The target was a tetratricopeptide repeat protein from Vibrio.

Target sequence: MKFQRDKPNLDALTRLCKSGSRCLLFWLRRQPEALQWQQILLSDSLRVLGNYQTSINIGERVAKSALSNKHHFWALHVLATSKQYMGDYDEAISLFIQSQASATELYLSFSYQHLGKLYVEQGRLKEAEALFNEALNIRRKYDKPLLESSTLKALQGLEELRKNSTRNVYEP

Starting nanobody binder, numbered sequentially along the chain: QVQLQESGGGLVQPGGSLRLSCAASGTNFKNKAGGWYRQAPGKERELVASILRNGLPLYAESVEGRFTISRDNVKNTLYLQMNSLKPEDTAMYYCRDLQSGSWGQGTQVTVSS

All structures and effects reported here were predicted by computation and judged at the binding interface; none was measured.

## Mutant 1: Leu58 to Asp

The binder's Leu58, in CDR2, lay against the target's Tyr112 and Leu115. With Asp there, the binder was predicted to bind far less avidly than the starting design, which remained the running best. No reliable binding mode emerged, probably because a carboxylate is costly to bury against an aromatic ring and a leucine.

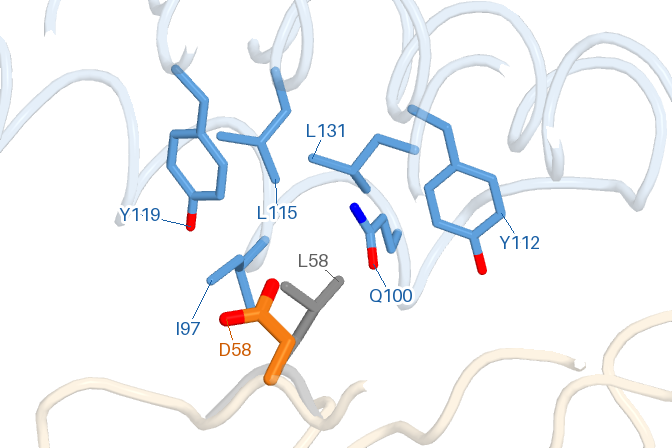
Leu58 to Asp near target Tyr112 and Leu115, with the old side chain gray, the new one orange and target residues blue. Each close-up shows one of several predicted models, with close polar atoms joined by dashes; the description keeps to bonds found in a majority of the models.

## Mutant 2: Leu56 to Tyr

Leu56 in the binder's CDR2 rested on the target's Glu127 and Ala130. In the models, Tyr appeared to compromise binding, and it was not kept. It touched and hydrogen-bonded to Glu127 but no longer reached Ala130, suggesting that the polar bond did not repay the loss of a close nonpolar fit.

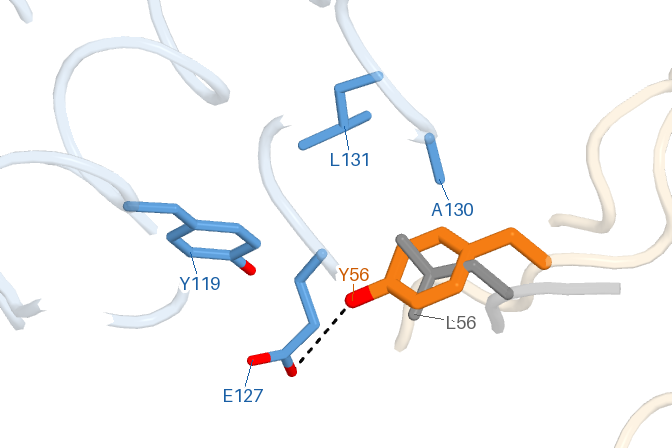
Leu56 to Tyr near target Glu127 and Ala130.

## Mutant 3: Ala33 to Thr, Arg53 to Leu, Leu58 to Asn

The binder's Ala33, in CDR1, grazed the target's Glu134. Arg53, in CDR2, met target Glu134 and Asn137, holding the glutamate by a salt bridge and a backbone hydrogen bond, while Leu58 covered target Tyr112 and Leu115. Together, the mutations rendered the binder much less potent in the prediction and were dropped. The complex could not be modelled reliably. No single mutation could be blamed, although Asn58, like Asp, brought a polar group to a nonpolar patch.

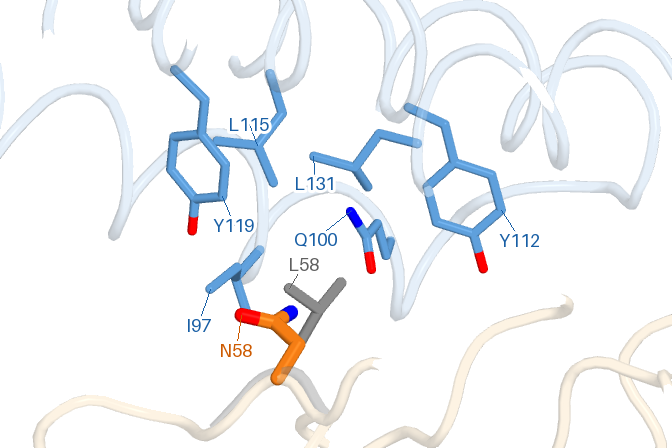
Leu58 to Asn near target Tyr112 and Leu115.

## Mutant 4: Leu52 to Lys

Leu52 in the binder's CDR2 sat among the target's Tyr112, Leu131 and Glu134. The Lys variant looked, by computation, like a far worse binder than the running best, and its placement was uncertain. Lysine might have paired with Glu134, but its charge was probably unwelcome beside the two hydrophobic residues.

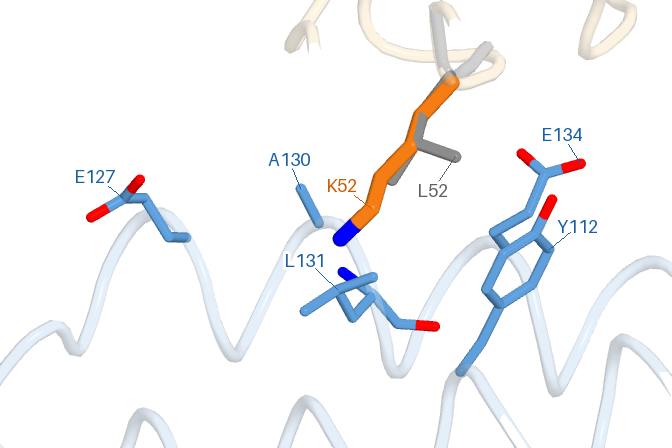
Leu52 to Lys near target Tyr112, Leu131 and Glu134.

## Mutant 5: Ser50 to Tyr

The binder's Ser50, in CDR2, made only glancing contact with the target's Gln100. The computed call for Tyr was that binding was sharply down. No credible complex formed, perhaps because the serine occupied a space too tight for a ring.

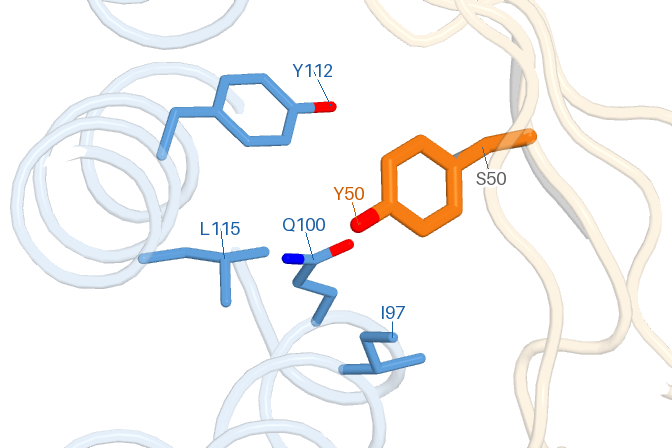
Ser50 to Tyr near target Gln100 and Tyr112.

## Mutant 6: Ser50 to Thr

The same binder serine, at the edge of the target's Gln100, became Thr, which adds one methyl group. Predicted affinity declined, and Ser was retained. Thr50 only brushed target Gln100 and Tyr112. Those contacts did not explain the loss, but the two mutants together suggested little room at this position.

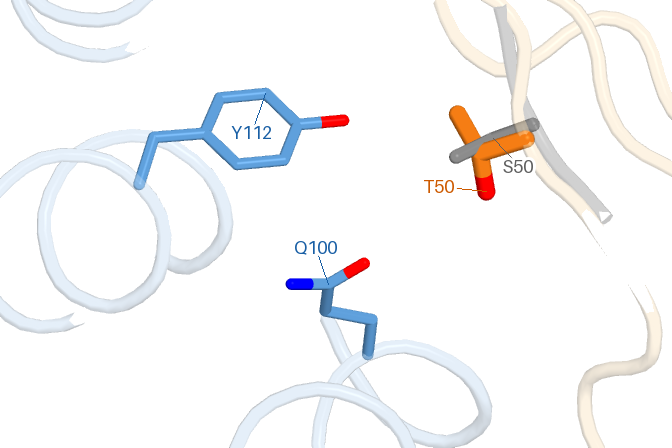
Ser50 to Thr near target Gln100 and Tyr112.

## Mutant 7: Leu52 to Phe

Phe replaced the binder leucine lodged against the target's Tyr112, Leu131 and Glu134. This mutant was expected to bind much less avidly than the running best, and it found no dependable orientation. Hydrophobicity alone seemed insufficient: the larger, flat ring probably did not fit where the branched leucine had.

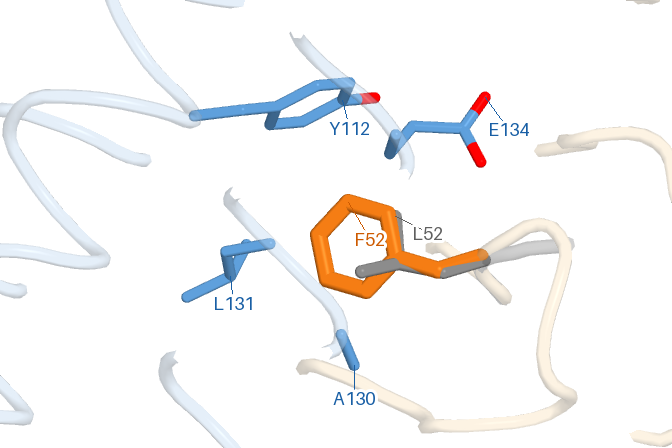
Leu52 to Phe near target Tyr112, Leu131 and Glu134.

## Mutant 8: Leu98 to Trp

Leu98 in the binder's CDR3 leaned on the target's Leu108. In the models, Trp appeared to boost binding, and this mutant became the running best. Trp98 kept the Leu108 contact, plausibly covering it with a broader nonpolar face. Elsewhere, binder Arg53 lost its salt bridge to target Glu134 and gained a hydrogen bond to target Asn137.

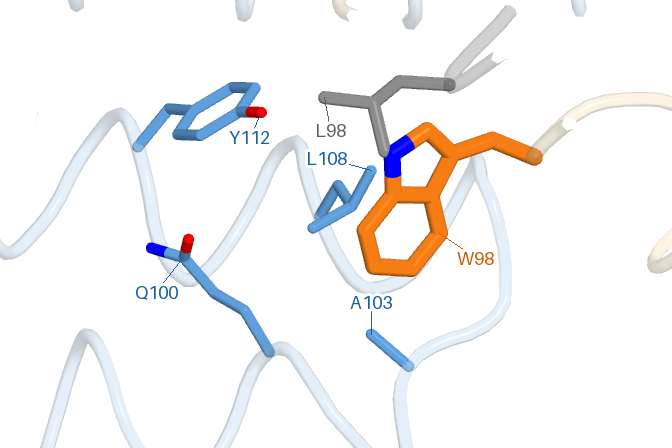
Leu98 to Trp near target Ala103 and Leu108.

## Mutant 9: Arg53 to Leu, Tyr59 to Phe, Arg96 to Tyr

The binder's Arg53 now touched the target's Glu134 and Asn137, hydrogen-bonding to the latter. Tyr59 in CDR2 skimmed target Ile97, and Arg96 in CDR3 skimmed target Ala101 and Ala103. The combination was predicted to leave the binder far less potent than the running best and was discarded. No trustworthy complex resulted. Leucine cannot make side-chain hydrogen bonds, which may have mattered at position 53, but the three effects were inseparable.

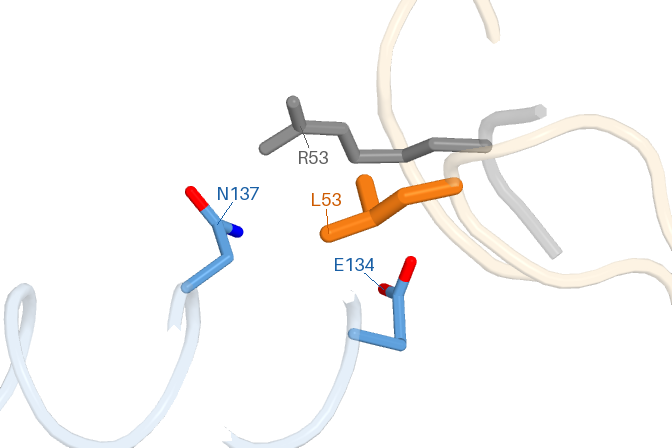
Arg53 to Leu near target Glu134 and Asn137.

## Mutant 10: Leu52 to Met, Leu56 to Val, Gln99 to Ile

The binder's Leu52 contacted target Tyr112, Leu131 and Glu134, and Leu56 contacted target Glu127 and Ala130. Gln99, in CDR3, lightly touched target Glu105 and Lys141. The modelled variant looked like a much worse binder than the running best and had no well-defined placement. Reshaping two leucines at once may have spoiled the CDR2 fit, though Ile99 could also have contributed.

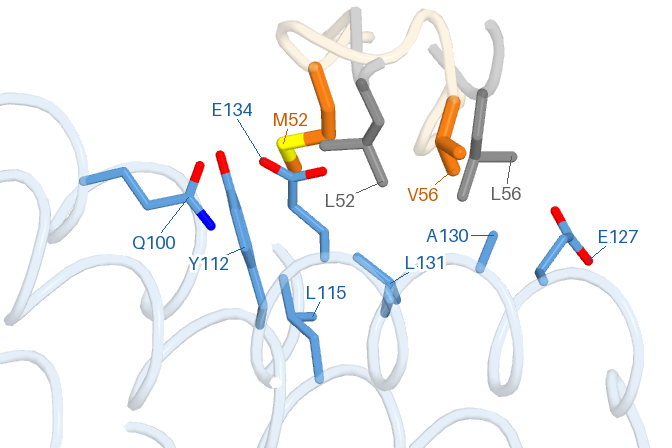
Leu52 to Met and Leu56 to Val near target Tyr112, Glu127, Ala130, Leu131 and Glu134.

## Mutant 11: Leu52 to Ala

Ala cut the binder's Leu52, which met target Tyr112, Leu131 and Glu134, back to a methyl group. Predicted binding was steeply down, and the docking was unreliable. Truncation probably left a cavity. With smaller, larger and charged replacements all unfavorable, the site appeared to need leucine's particular size and shape.

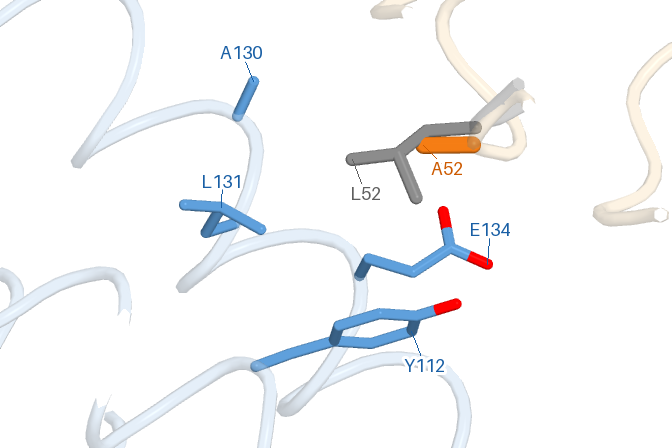
Leu52 to Ala near target Tyr112, Leu131 and Glu134.

## Mutant 12: Leu58 to Ile

In the running best, the binder's Leu58 rested against the target's Leu115. For the Ile variant, computed affinity declined greatly, so Leu stayed. Ile58 contacted target Ile97 instead of Leu115. The isomers are similarly hydrophobic, so branching closer to the backbone probably steered the side chain away from its patch.

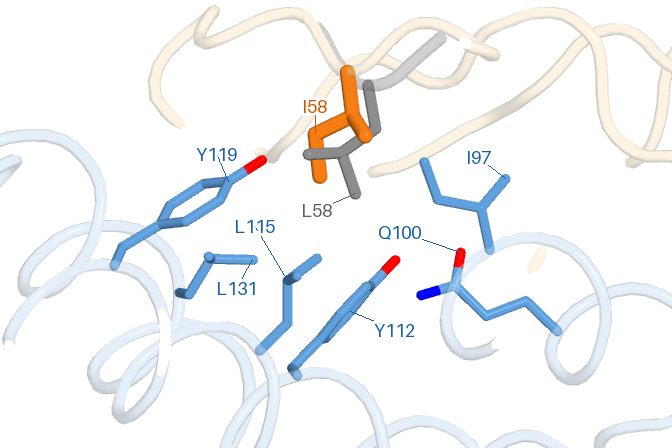
Leu58 to Ile near target Ile97, Tyr112 and Leu115.

## Mutant 13: Ala33 to Leu

The binder's Ala33 only just reached the target's Tyr112 and Glu134. With Leu, the binder was predicted to bind more avidly, and it became the running best. Leu33 made full contact with both residues, apparently filling space that alanine had left empty. Binder Leu58 also regained target Tyr112, while Arg53 lost its hydrogen bond to target Asn137.

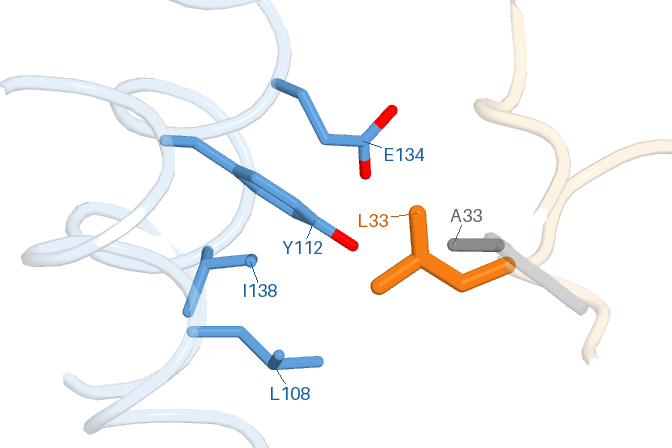
Ala33 to Leu near target Tyr112 and Glu134.

## Mutant 14: Leu33 to Gln, Leu52 to Glu, Tyr59 to Phe

The binder's Leu33 and Leu52 both lay against target Tyr112 and Glu134, with Leu52 also reaching target Leu131. Tyr59 grazed target Ile97. In the models, the three mutations appeared to compromise binding severely and were not kept. No convincing complex was obtained. Two nonpolar contacts had turned polar, and Glu52 would face the like charge of Glu134; these were plausible causes, though neither was isolated.

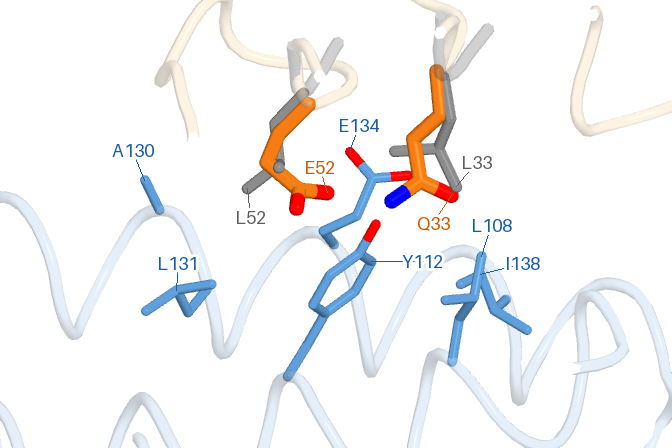
Leu52 to Glu and Leu33 to Gln near target Tyr112, Leu131 and Glu134.

## Mutant 15: Leu33 to Ile

The binder's Leu33, against target Tyr112 and Glu134, was exchanged for its isomer. Ile rendered the binder more potent in the prediction and was carried forward. It touched the same two residues, and binder framework residue Tyr37 gained a hydrogen bond to the backbone of target Ala101. The branching of Ile may have seated the binder more snugly, although its own contacts did not show why.

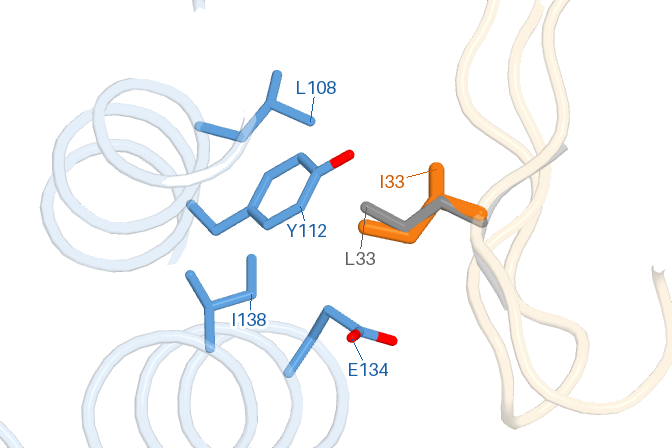
Leu33 to Ile near target Tyr112 and Glu134.

## Mutant 16: Leu56 to Phe, Arg96 to Tyr, Gln99 to Ala

The binder's Leu56 now spanned target Glu127, Ala130 and Leu131. Arg96 lightly touched target Ala101 and Ala103, and Gln99 lay against target Lys141. By computation, the variant looked like a far worse binder than the running best, with no settled binding mode. A ring at position 56 had already been unfavorable as Tyr, but either CDR3 mutation could have shared the blame.

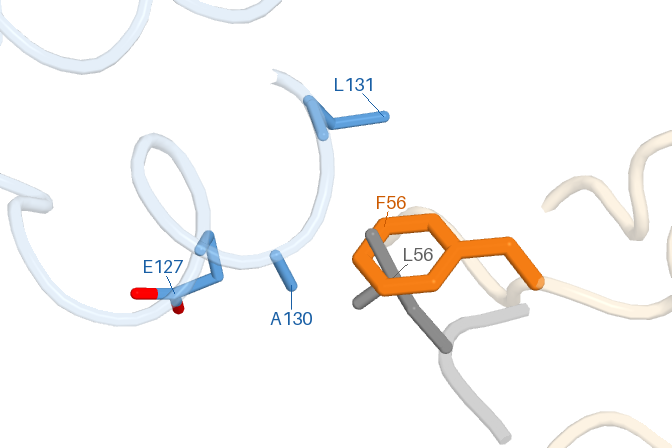
Leu56 to Phe near target Glu127, Ala130 and Leu131.

## Mutant 17: Arg96 to Trp

The binder's Arg96 had only marginal contact with the target's Ala101 and Ala103. The computed call for Trp was that binding was far down, and Arg was retained. Trp96 made no persistent target contact. Binder Tyr37 lost both its contact and its hydrogen bond with target Ala101, and Arg53 lost its backbone hydrogen bond to target Glu134. The bulky ring may have shifted the binder, which would also fit the two mutants containing Tyr96.

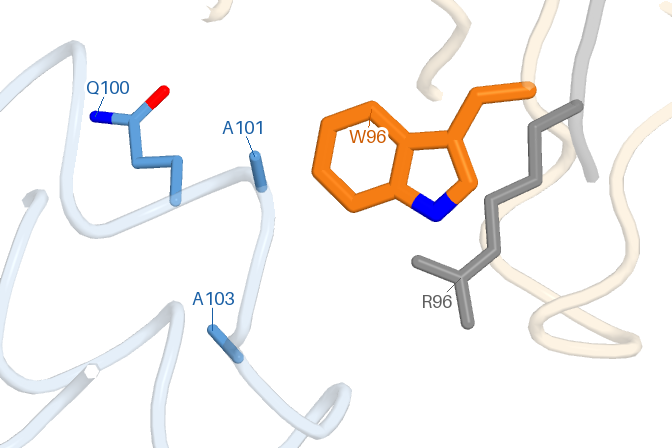
Arg96 to Trp near target Ala101 and Ala103.

## Mutant 18: Gly34 to Leu, Arg53 to Ser, Gln99 to Asp

The binder's Gly34, in CDR1, had no lasting target contact. Arg53 touched target Glu134 and Asn137, made a backbone hydrogen bond to Glu134 and formed salt bridges with Glu105 and Glu134, but lay near the like charge of target Lys141. Gln99 rested on that lysine. For the triple mutant, predicted affinity improved, making it the running best.

Leu34 still made no lasting contact. Ser53 kept the backbone bond and added another hydrogen bond to Glu134, while Asp99 formed a salt bridge with Lys141 despite lying near Glu105. Binder Ile33 gained target Leu108 and Ile138, and Trp98 gained target Glu105. Replacing repulsion at Lys141 with attraction may have helped, but no mutation could be credited alone.

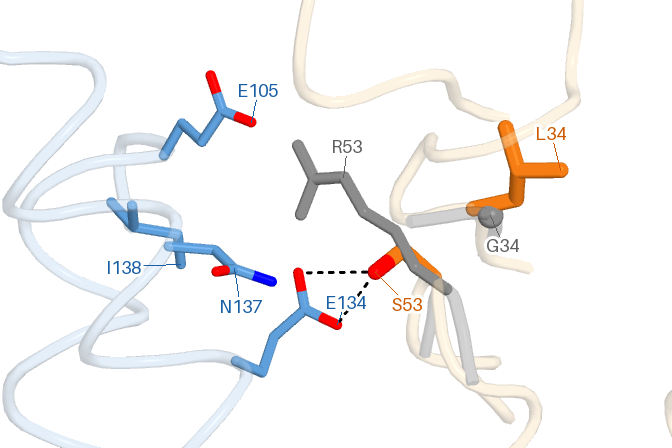
Arg53 to Ser and Gly34 to Leu near target Glu105, Glu134, Asn137 and Ile138.

## The best design

Mutant 18 was the best overall, with a confidently modelled interface and predicted binding far stronger than at the start. It carried Ala33 to Ile, Gly34 to Leu, Arg53 to Ser, Leu98 to Trp and Gln99 to Asp.

Final sequence: QVQLQESGGGLVQPGGSLRLSCAASGTNFKNKILGWYRQAPGKERELVASILSNGLPLYAESVEGRFTISRDNVKNTLYLQMNSLKPEDTAMYYCRDWDSGSWGQGTQVTVSS

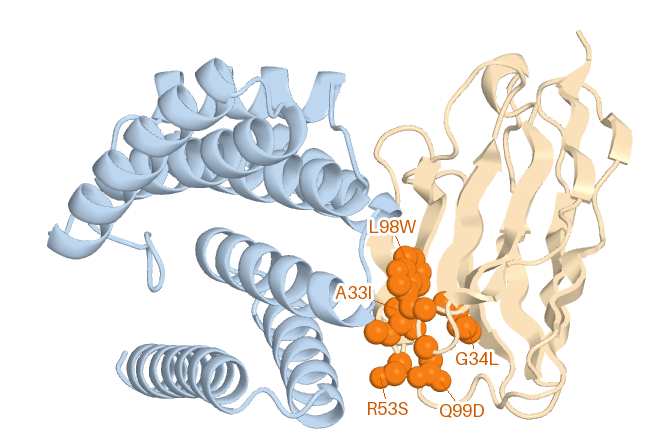
The final complex, with the target pale blue, the binder pale orange and side chains that differ from the start as orange spheres.

## What the target wants from a binder

The predictions favored closely fitted aliphatic side chains on the target's helical surface around Tyr112. On the binder, that meant Leu52 against Tyr112, Leu131 and Glu134, Leu58 against Tyr112 and Leu115, and Leu56 across Glu127, Ala130 and Leu131. Added bulk was favored at two binder positions: Ile33, which reached Leu108, Tyr112, Glu134 and Ile138, and Trp98, which covered Leu108 and Glu105.

Around this core, the best model placed polar binder groups opposite target partners: Ser53 with Glu134, Asp99 with Lys141, and Tyr37, Asn54 and Trp98 with the backbones of Ala101, Ala130 and Ala103, respectively. Binder Leu47 added contact with target Gln100 and Ala101. Ser53 and Asp99 were supported only in combination with Leu34.

The predictions disfavored charge at binder positions 52 and 58, aromatic rings at 52, 56 and 96, and enlarging Ser50. Even hydrophobic replacements fared badly at 52 and 58, so the models favored matching the shape of each site as well as its nonpolar character.